# A minibinder on the helical face of a Morchella A/B barrel protein

The binder covered a mostly helical surface of a stress-response A/B barrel domain-containing protein from Morchella. There, leucine, valine and methionine side chains formed a nonpolar patch, bordered by charged residues and a loop.

Target sequence: MTITHIVMLKYPEGTSEATIKQTLDDAIALKSTCLHPKTGKPYMLSVKAGRDNSPEGIQNGFTHLFVMEFENAEDRDYYVAKDPVHQVYVKMLGALPIGAVMVMDFEGGCY

Starting design, a 65-residue minibinder: QNFFEEEFTKAQIYRWIKGLIEVIEESGMSKEEKEELIKEFKNEKFDFKRLLKVIRKIPKALRKQ

In silico complex, binder last:
């Protein structure tokens, strides 16, 4: 059963469009640059990123998000804890004055 | 046209290189292994294909610790 990994971002007021595009483009690149430690091949099934456009108005100030899918919890655990490319991405985000980050994960059908 | 190169800009590749060097330096690898991996970024014009080659080597080097 796949694992869905969701990262929501709150960009500060005045953050340039170029900076935002850079962070989302870099998240999308993880699909190609995160490689399985045994096979040397990409292991992330998908990544999607974008600006919030929900009309309901209850985003609580979050502005953008990206969503990743992994085949299983083992691959997700490697990604968050050990993948050196993920570590690079975390460093890139840490260099930006992002106001908040929220992360939630789920497995489909688990309530 | 060279579609792969346009998918990853020169600026993206540079940011990934800089970040990988930092991760390697901060790792528990031996000094010799760190030097070997970092040398890959200095010797030739760097591109996405070479970036992936270095990325593949990092987990192997870490397992030797």
């Amino acid at each position: 059963m796949t694992i869905t990994h969701i990262v929501m971002l709150k960009y500060p007021e005045g953050t340039s469009e170029a900076t935002i595009k850079q962070t989302l483009d870099d998240a999308i690149a993880l699909k190609s640059t995160c490689l399985h430690p045994k096979t040397g091949k990409p292991y992330m099934l998908s990544v999607k990123a974008g600006r919030d456009n929900s009309p309901e108005g209850i985003q609580n100030g979050f502005t953008h998000l990206f969503v990743m899918e992994f085949e299983n919890a083992e691959d997700r655990d490697y990604y968050v804890a050990k993948d050196p490319v993920h570590q690079v991405y975390v460093k890139m985000l840490g260099a930006l004055p992002i106001g908040a980050v929220m992360v939630m994960d789920f497995e489909g059908g688990c309530y | 046209q060279n579609f792969f190169e346009e998918e990853f800009t020169k600026a993206q590749i540079y940011r990934w290189i800089k970040g990988l060097i930092e991760v390697i330096e901060e790792s528990g690898m031996s000094k010799e292994e760190k030097e070997e991996l970092i040398k890959e970024f200095k010797n030739e014009k760097f591109d996405f294909k070479r970036l992936l080659k270095v990325i593949r080597k990092i987990p192997k080097a870490l397992r030797k610790q």

Binder helix 1 lay across target Asp26, Leu30, Val85 and Val88, while helix 3 ran toward the target loop carrying Leu35, Pro37 and Gly40. All structures and binding outcomes here were computed, and none was checked by experiment.

## Trial 1: W16F

Binder Trp16, in helix 1, rested against target Asp26, Leu30, Val85, Val88, Tyr89 and Met92. Predicted affinity after W16F stood far above that of the starting design, and the variant became the current lead.

Phe16 gave up target Val88 and Tyr89, kept the rest and added Ala29. Binder Gln12 gained a hydrogen bond to the backbone of target Asp25, and binder Leu52 reached target Thr33. The smaller ring may have let both helices settle more closely.

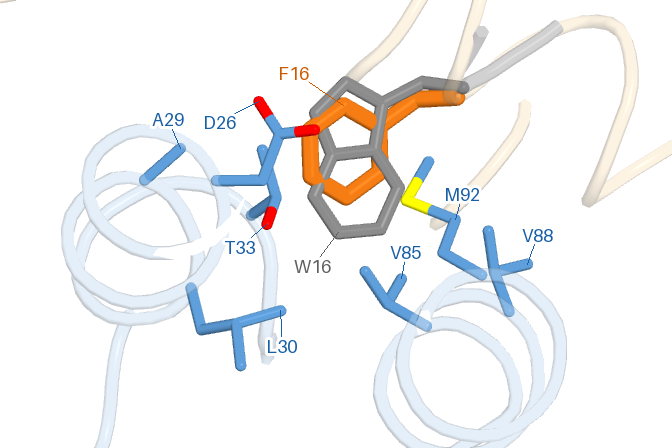
W16F beside target Asp26, Leu30, Val85 and Met92, with the old side chain gray, the new one orange and target residues blue. Dashes in these pictures mark polar contacts in a single prediction; the text follows the consensus of the predictions, so the two can differ.

## Trial 2: P59N

Binder Pro59, in helix 3, lay against target Pro37. The modeled grip of the P59N variant loosened sharply relative to the current lead.

No reliable bound arrangement emerged. Polar, flexible asparagine probably could not replace a ring that both offered nonpolar surface and constrained the backbone.

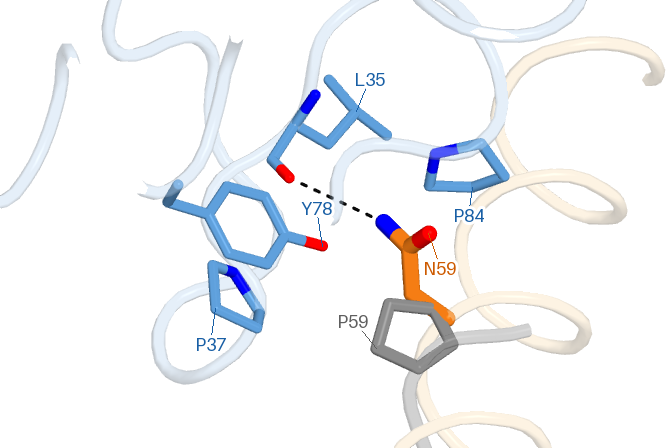
P59N near target Leu35, Pro37, Tyr78 and Pro84.

## Trial 3: P59K/R63S

In helix 3, binder Pro59 met target Pro37, which binder Arg63 only grazed. Predicted engagement by the P59K/R63S variant waned greatly compared with the current lead.

Its placement on the target was uncertain. Losing the proline was a plausible cause, given trial 2, although the two replacements were not separated.

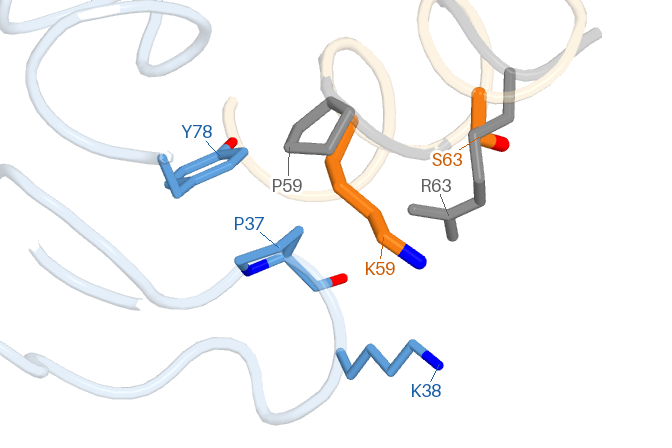
P59K/R63S near target Pro37, Lys38 and Tyr78, with the variant overlaid on the earlier design's pose.

## Trial 4: R56A/I58V

Binder Arg56, in helix 3, lay along target Leu35 and Gly40 and hydrogen-bonded to the Gly40 backbone. Nearby, binder Ile58 touched target Pro84. The computed effect of R56A/I58V on binding was unfavorable, and the current lead stayed.

Val58 still reached Pro84, but Ala56 merely brushed Leu35 and lost Gly40. Shortening the arginine seemed the likelier cause, though valine may have contributed.

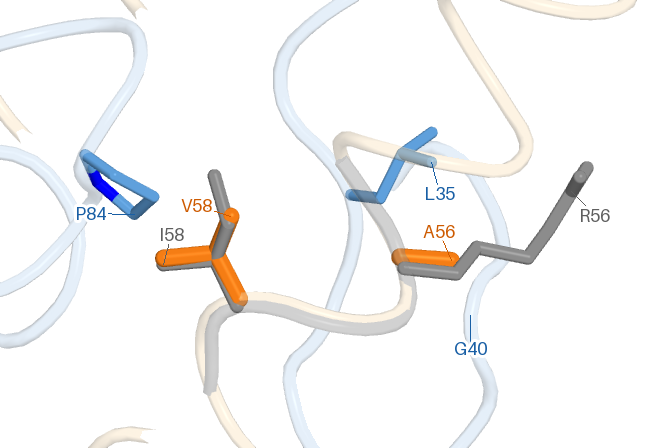
R56A/I58V with target Leu35, Gly40 and Pro84.

## Trial 5: I55R

Binder Ile55, in helix 3, sat against target Leu35 and Val85. I55R was predicted to make the binder far inferior to the current lead.

The modeling did not settle on a binding position. A long, charged side chain was probably hard to accommodate between these nonpolar residues.

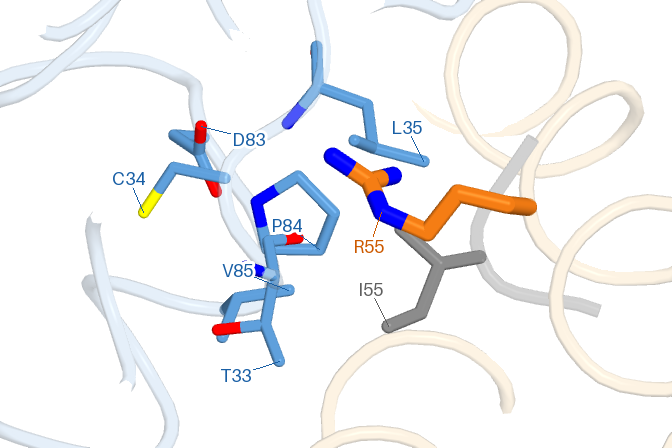
I55R near target Leu35, Asp83 and Val85, superimposed on the earlier design's pose.

## Trial 6: T9N

Binder Thr9, in the loop before helix 1, had no lasting contact with the target. Predicted affinity after T9N stood about level with that of the current lead, which was kept.

Asn9 also stayed clear of the target. Exchanging small polar residues outside the interface presumably altered little.

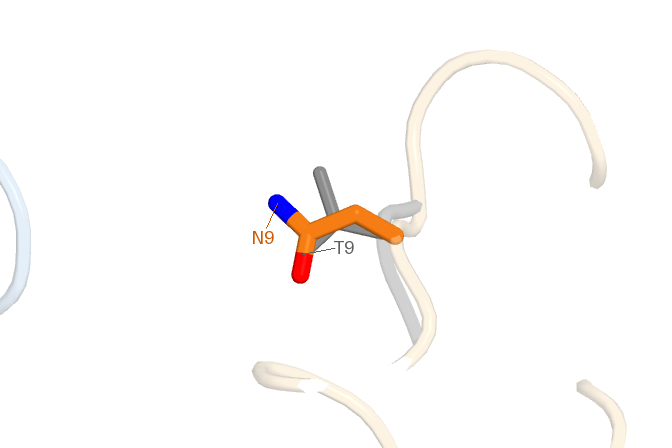
T9N, with no target residue near enough to be drawn.

## Trial 7: R15L/E26K

In helix 1, binder Arg15 hydrogen-bonded to target Gln22 and formed a salt bridge with target Asp26. Binder Glu26 formed another with target Lys91. The modeled grip of the R15L/E26K variant was much looser than that of the current lead.

No dependable complex was obtained. Leucine could not supply arginine's polar bonds, and lysine put a positive charge where it might repel Lys91. Either change could have been responsible.

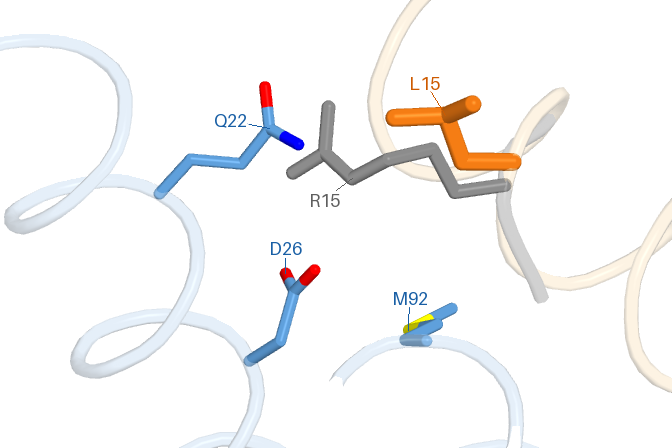
R15L near target Gln22, Asp26 and Met92, with the variant placed on the earlier design's pose.

## Trial 8: E26M

This trial changed only binder Glu26, the helix 1 partner of target Lys91. Computed engagement by the E26M variant fell far below that of the current lead.

The binding position became uncertain. Methionine offered length but no charge, suggesting that the salt bridge helped hold this end of the helix.

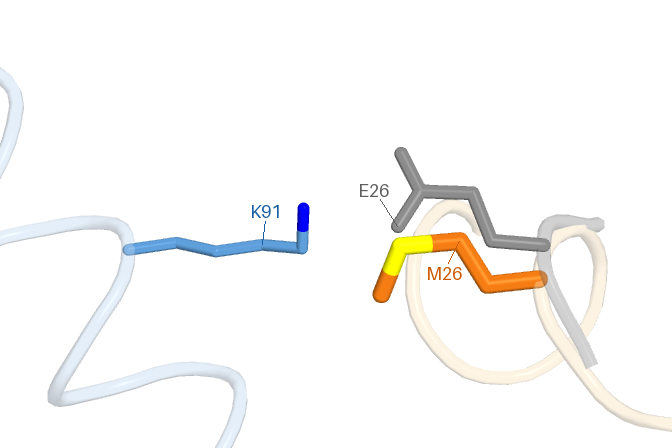
E26M and target Lys91, with the variant overlaid on the earlier design's pose.

## Trial 9: E26D/F48R

Binder Glu26 paired with target Lys91, and binder Phe48, in helix 3, leaned on target Thr33. The predicted effect of E26D/F48R was strongly unfavorable, leaving the current lead in place.

The variant could not be placed reliably. Aspartate kept the charge but may have been too short, while arginine may have disrupted nonpolar contacts around position 48. Their effects could not be told apart.

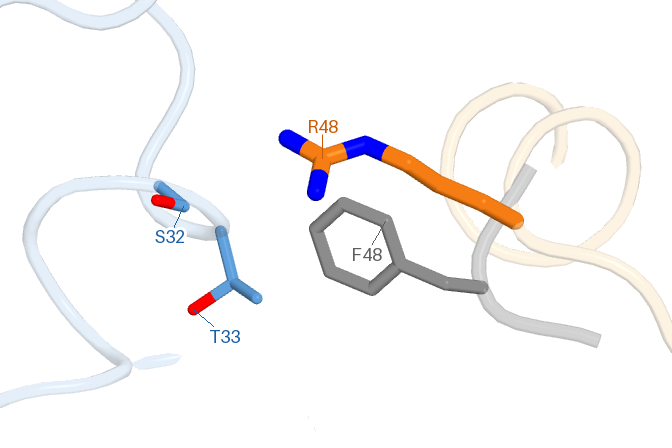
F48R beside target Ser32 and Thr33.

## Trial 10: F16V

Binder Phe16, in helix 1, nestled among target Asp26, Ala29, Leu30, Val85 and Met92. F16V was expected to make the binder much inferior to the current lead.

No convincing bound structure resulted. Valine was nonpolar but probably too short to fill the space left by the ring.

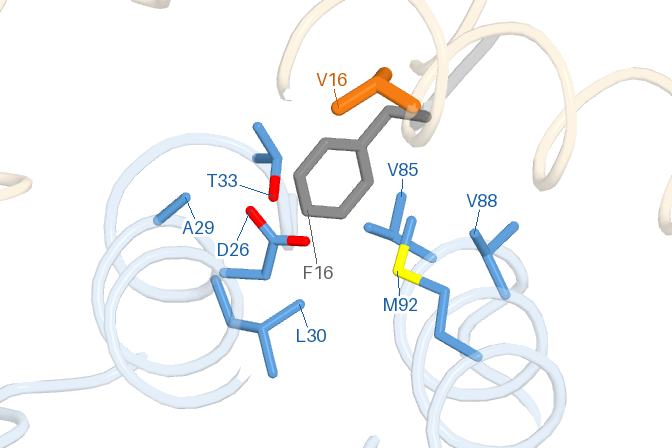
F16V near target Leu30, Val85 and Met92, superimposed on the earlier design's pose.

## Trial 11: F16I

Binder Phe16, seated against target Leu30, Val85 and their neighbors, was next replaced by isoleucine. Predicted affinity after F16I stood far below that of the current lead.

The binder shifted, and Ile16 only skimmed target Thr33 and Val88. Binder Val23 lost target Pro84 and Lys91, and binder Leu52 lost Thr33. A flat ring apparently seated the binder in a way that branched aliphatic side chains could not.

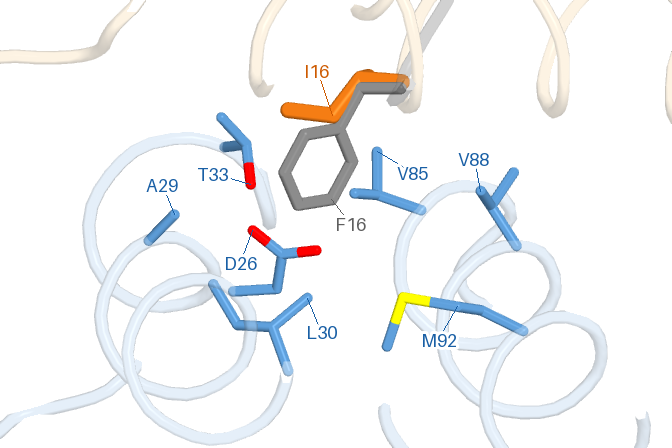
F16I among target Leu30, Thr33, Val85, Val88 and Met92.

## Trial 12: F16Y/E26T

Both replacements lay in helix 1, where binder Phe16 occupied the nonpolar patch and binder Glu26 paired with target Lys91. The modeled grip of the F16Y/E26T variant loosened greatly relative to the current lead.

Its bound arrangement was unresolved. Tyrosine's hydroxyl may have fitted poorly, but trial 8 suggested that losing Glu26 could have been enough.

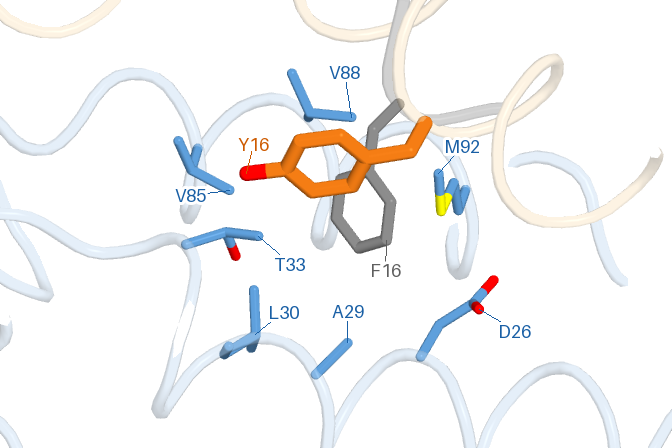
F16Y near target Asp26, Leu30, Val85 and Met92, with the variant placed on the earlier design's pose.

## Trial 13: R56L

Binder Arg56, in helix 3, contacted target Leu35 and hydrogen-bonded to the backbone of target Gly40. Predicted engagement by the R56L variant waned steeply compared with the current lead.

Leu56 touched both residues but made no hydrogen bond, and binder Val23 lost target Pro84. Together with trial 4, this suggested that the backbone bond mattered. The contacts did not clearly explain why leucine fared worse than the alanine-containing variant.

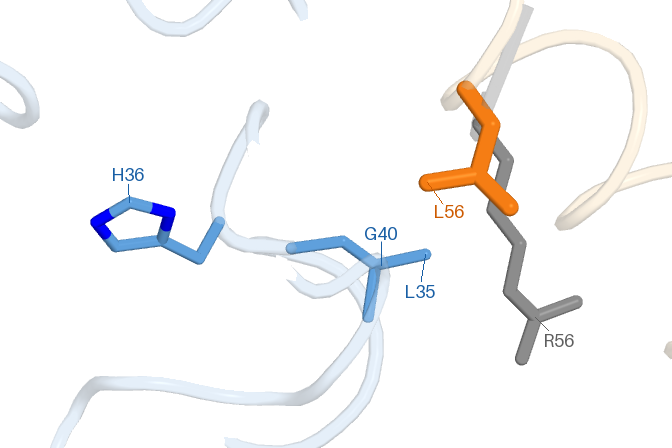
R56L with target Leu35, His36 and Gly40.

## Trial 14: F8M/I55T

Binder Phe8, in the loop before helix 1, rested on target Ala29 and Ser32. Binder Ile55, in helix 3, met target Leu35 and Val85. The computed effect of F8M/I55T on binding was favorable, and this variant, which retained W16F, became the current lead.

Met8 touched Ala29 and target Thr33, while Thr55 kept isoleucine's partners. Binder Glu22 gained a salt bridge with target Lys91. Flexible methionine and compact threonine may have eased the fit, but neither was tested alone.

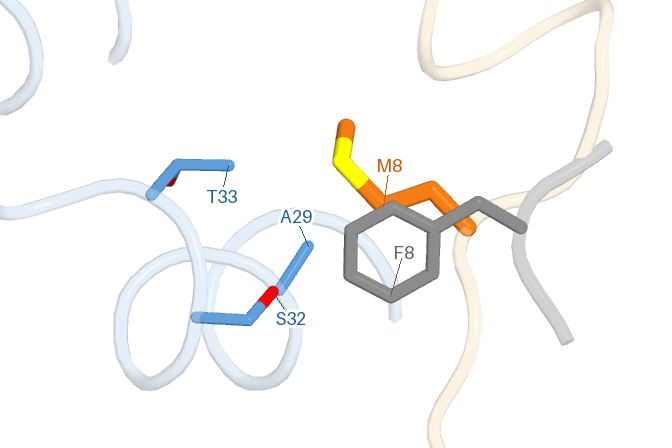
F8M beside target Ala29, Ser32 and Thr33.

## Trial 15: E6Y/T9N

Binder Glu6 and Thr9, in the loop before helix 1, had no persistent target contacts. E6Y/T9N was predicted to leave the binder on par with the current lead, and it was not carried forward.

Tyr6 reached target Ile28 and Ala29, binder Phe48 picked up target Thr33, and Asn9 remained free. These peripheral contacts may have been too exposed to add much.

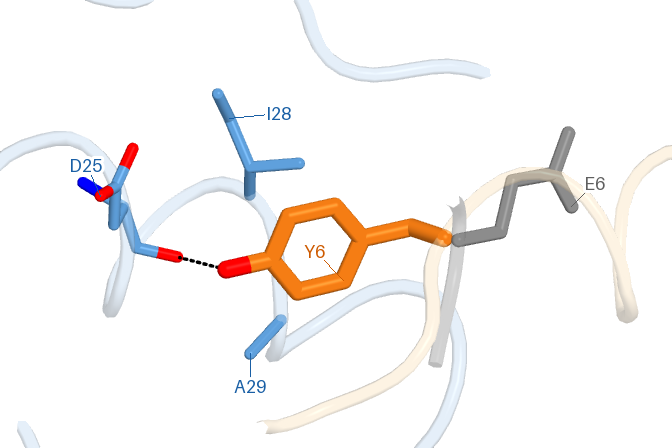
E6Y near target Asp25, Ile28 and Ala29.

## Trial 16: V54T/R63A

In helix 3, binder Val54 had no regular target contact, and binder Arg63 lightly touched target Pro37. Predicted affinity after V54T/R63A stood below that of the current lead.

Neither new residue held a target contact. Binder Leu20 gained target Val85 and binder Phe48 gained target Ser32. However, binder Glu22 lost its salt bridge, binder Val23 lost target Val88 and binder Thr55 lost target Leu35. The effect was probably indirect, perhaps through altered helix packing, and could not be assigned to either replacement.

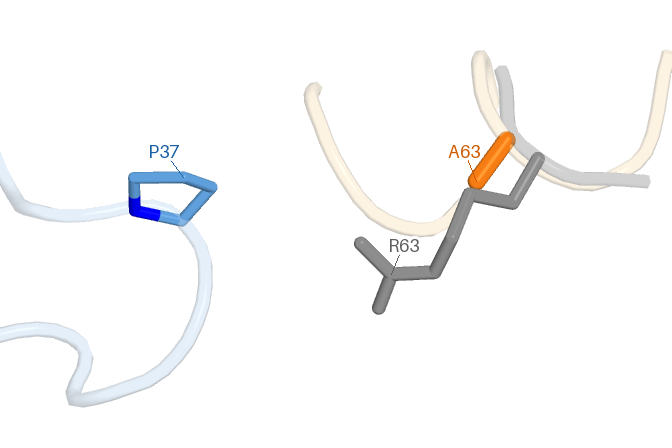
R63A and target Pro37.

## The best design

The best design came from trial 14 and carried F8M/W16F/I55T. Its interface was modeled with confidence, and its predicted binding was far better than that of the starting design.

Final sequence: QNFFEEEMTKAQIYRFIKGLIEVIEESGMSKEEKEELIKEFKNEKFDFKRLLKVTRKIPKALRKQ

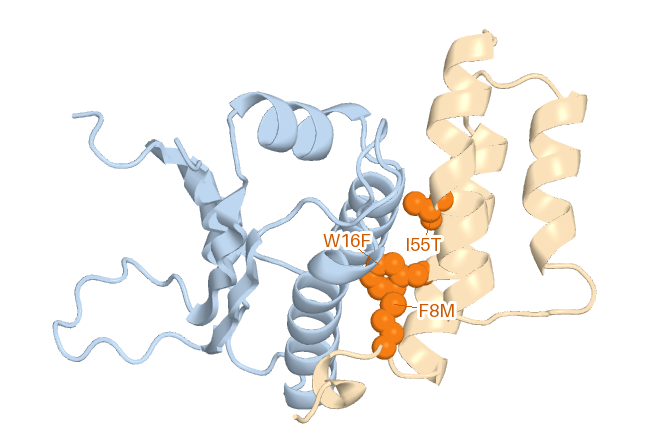
The whole final complex, with the target pale blue, the binder pale orange and side chains that differ from the start as orange spheres.

## What this target wants from a binder

The predictions favored phenylalanine at binder position 16, against target Leu30, Val85 and Met92. Tryptophan did less well, and valine and isoleucine did poorly. Binder Leu20, Val23 and Leu52 extended the nonpolar contact but were never varied.

Around this center, the models favored glutamate at binder position 26 for target Lys91, arginine at 56 for the target Gly40 backbone, and proline at 59 against target Pro37. Binder Arg15 complemented target Asp26, although it was never replaced alone. Compact isoleucine or threonine suited binder position 55, with threonine favored in combination with Met8.

The predictions argued against a long, charged side chain at binder position 55, removing the charge at 26 or the hydrogen bond at 56, and replacing Pro59 with a polar residue. The replacements at binder positions 6 and 9 offered no clear predicted gain.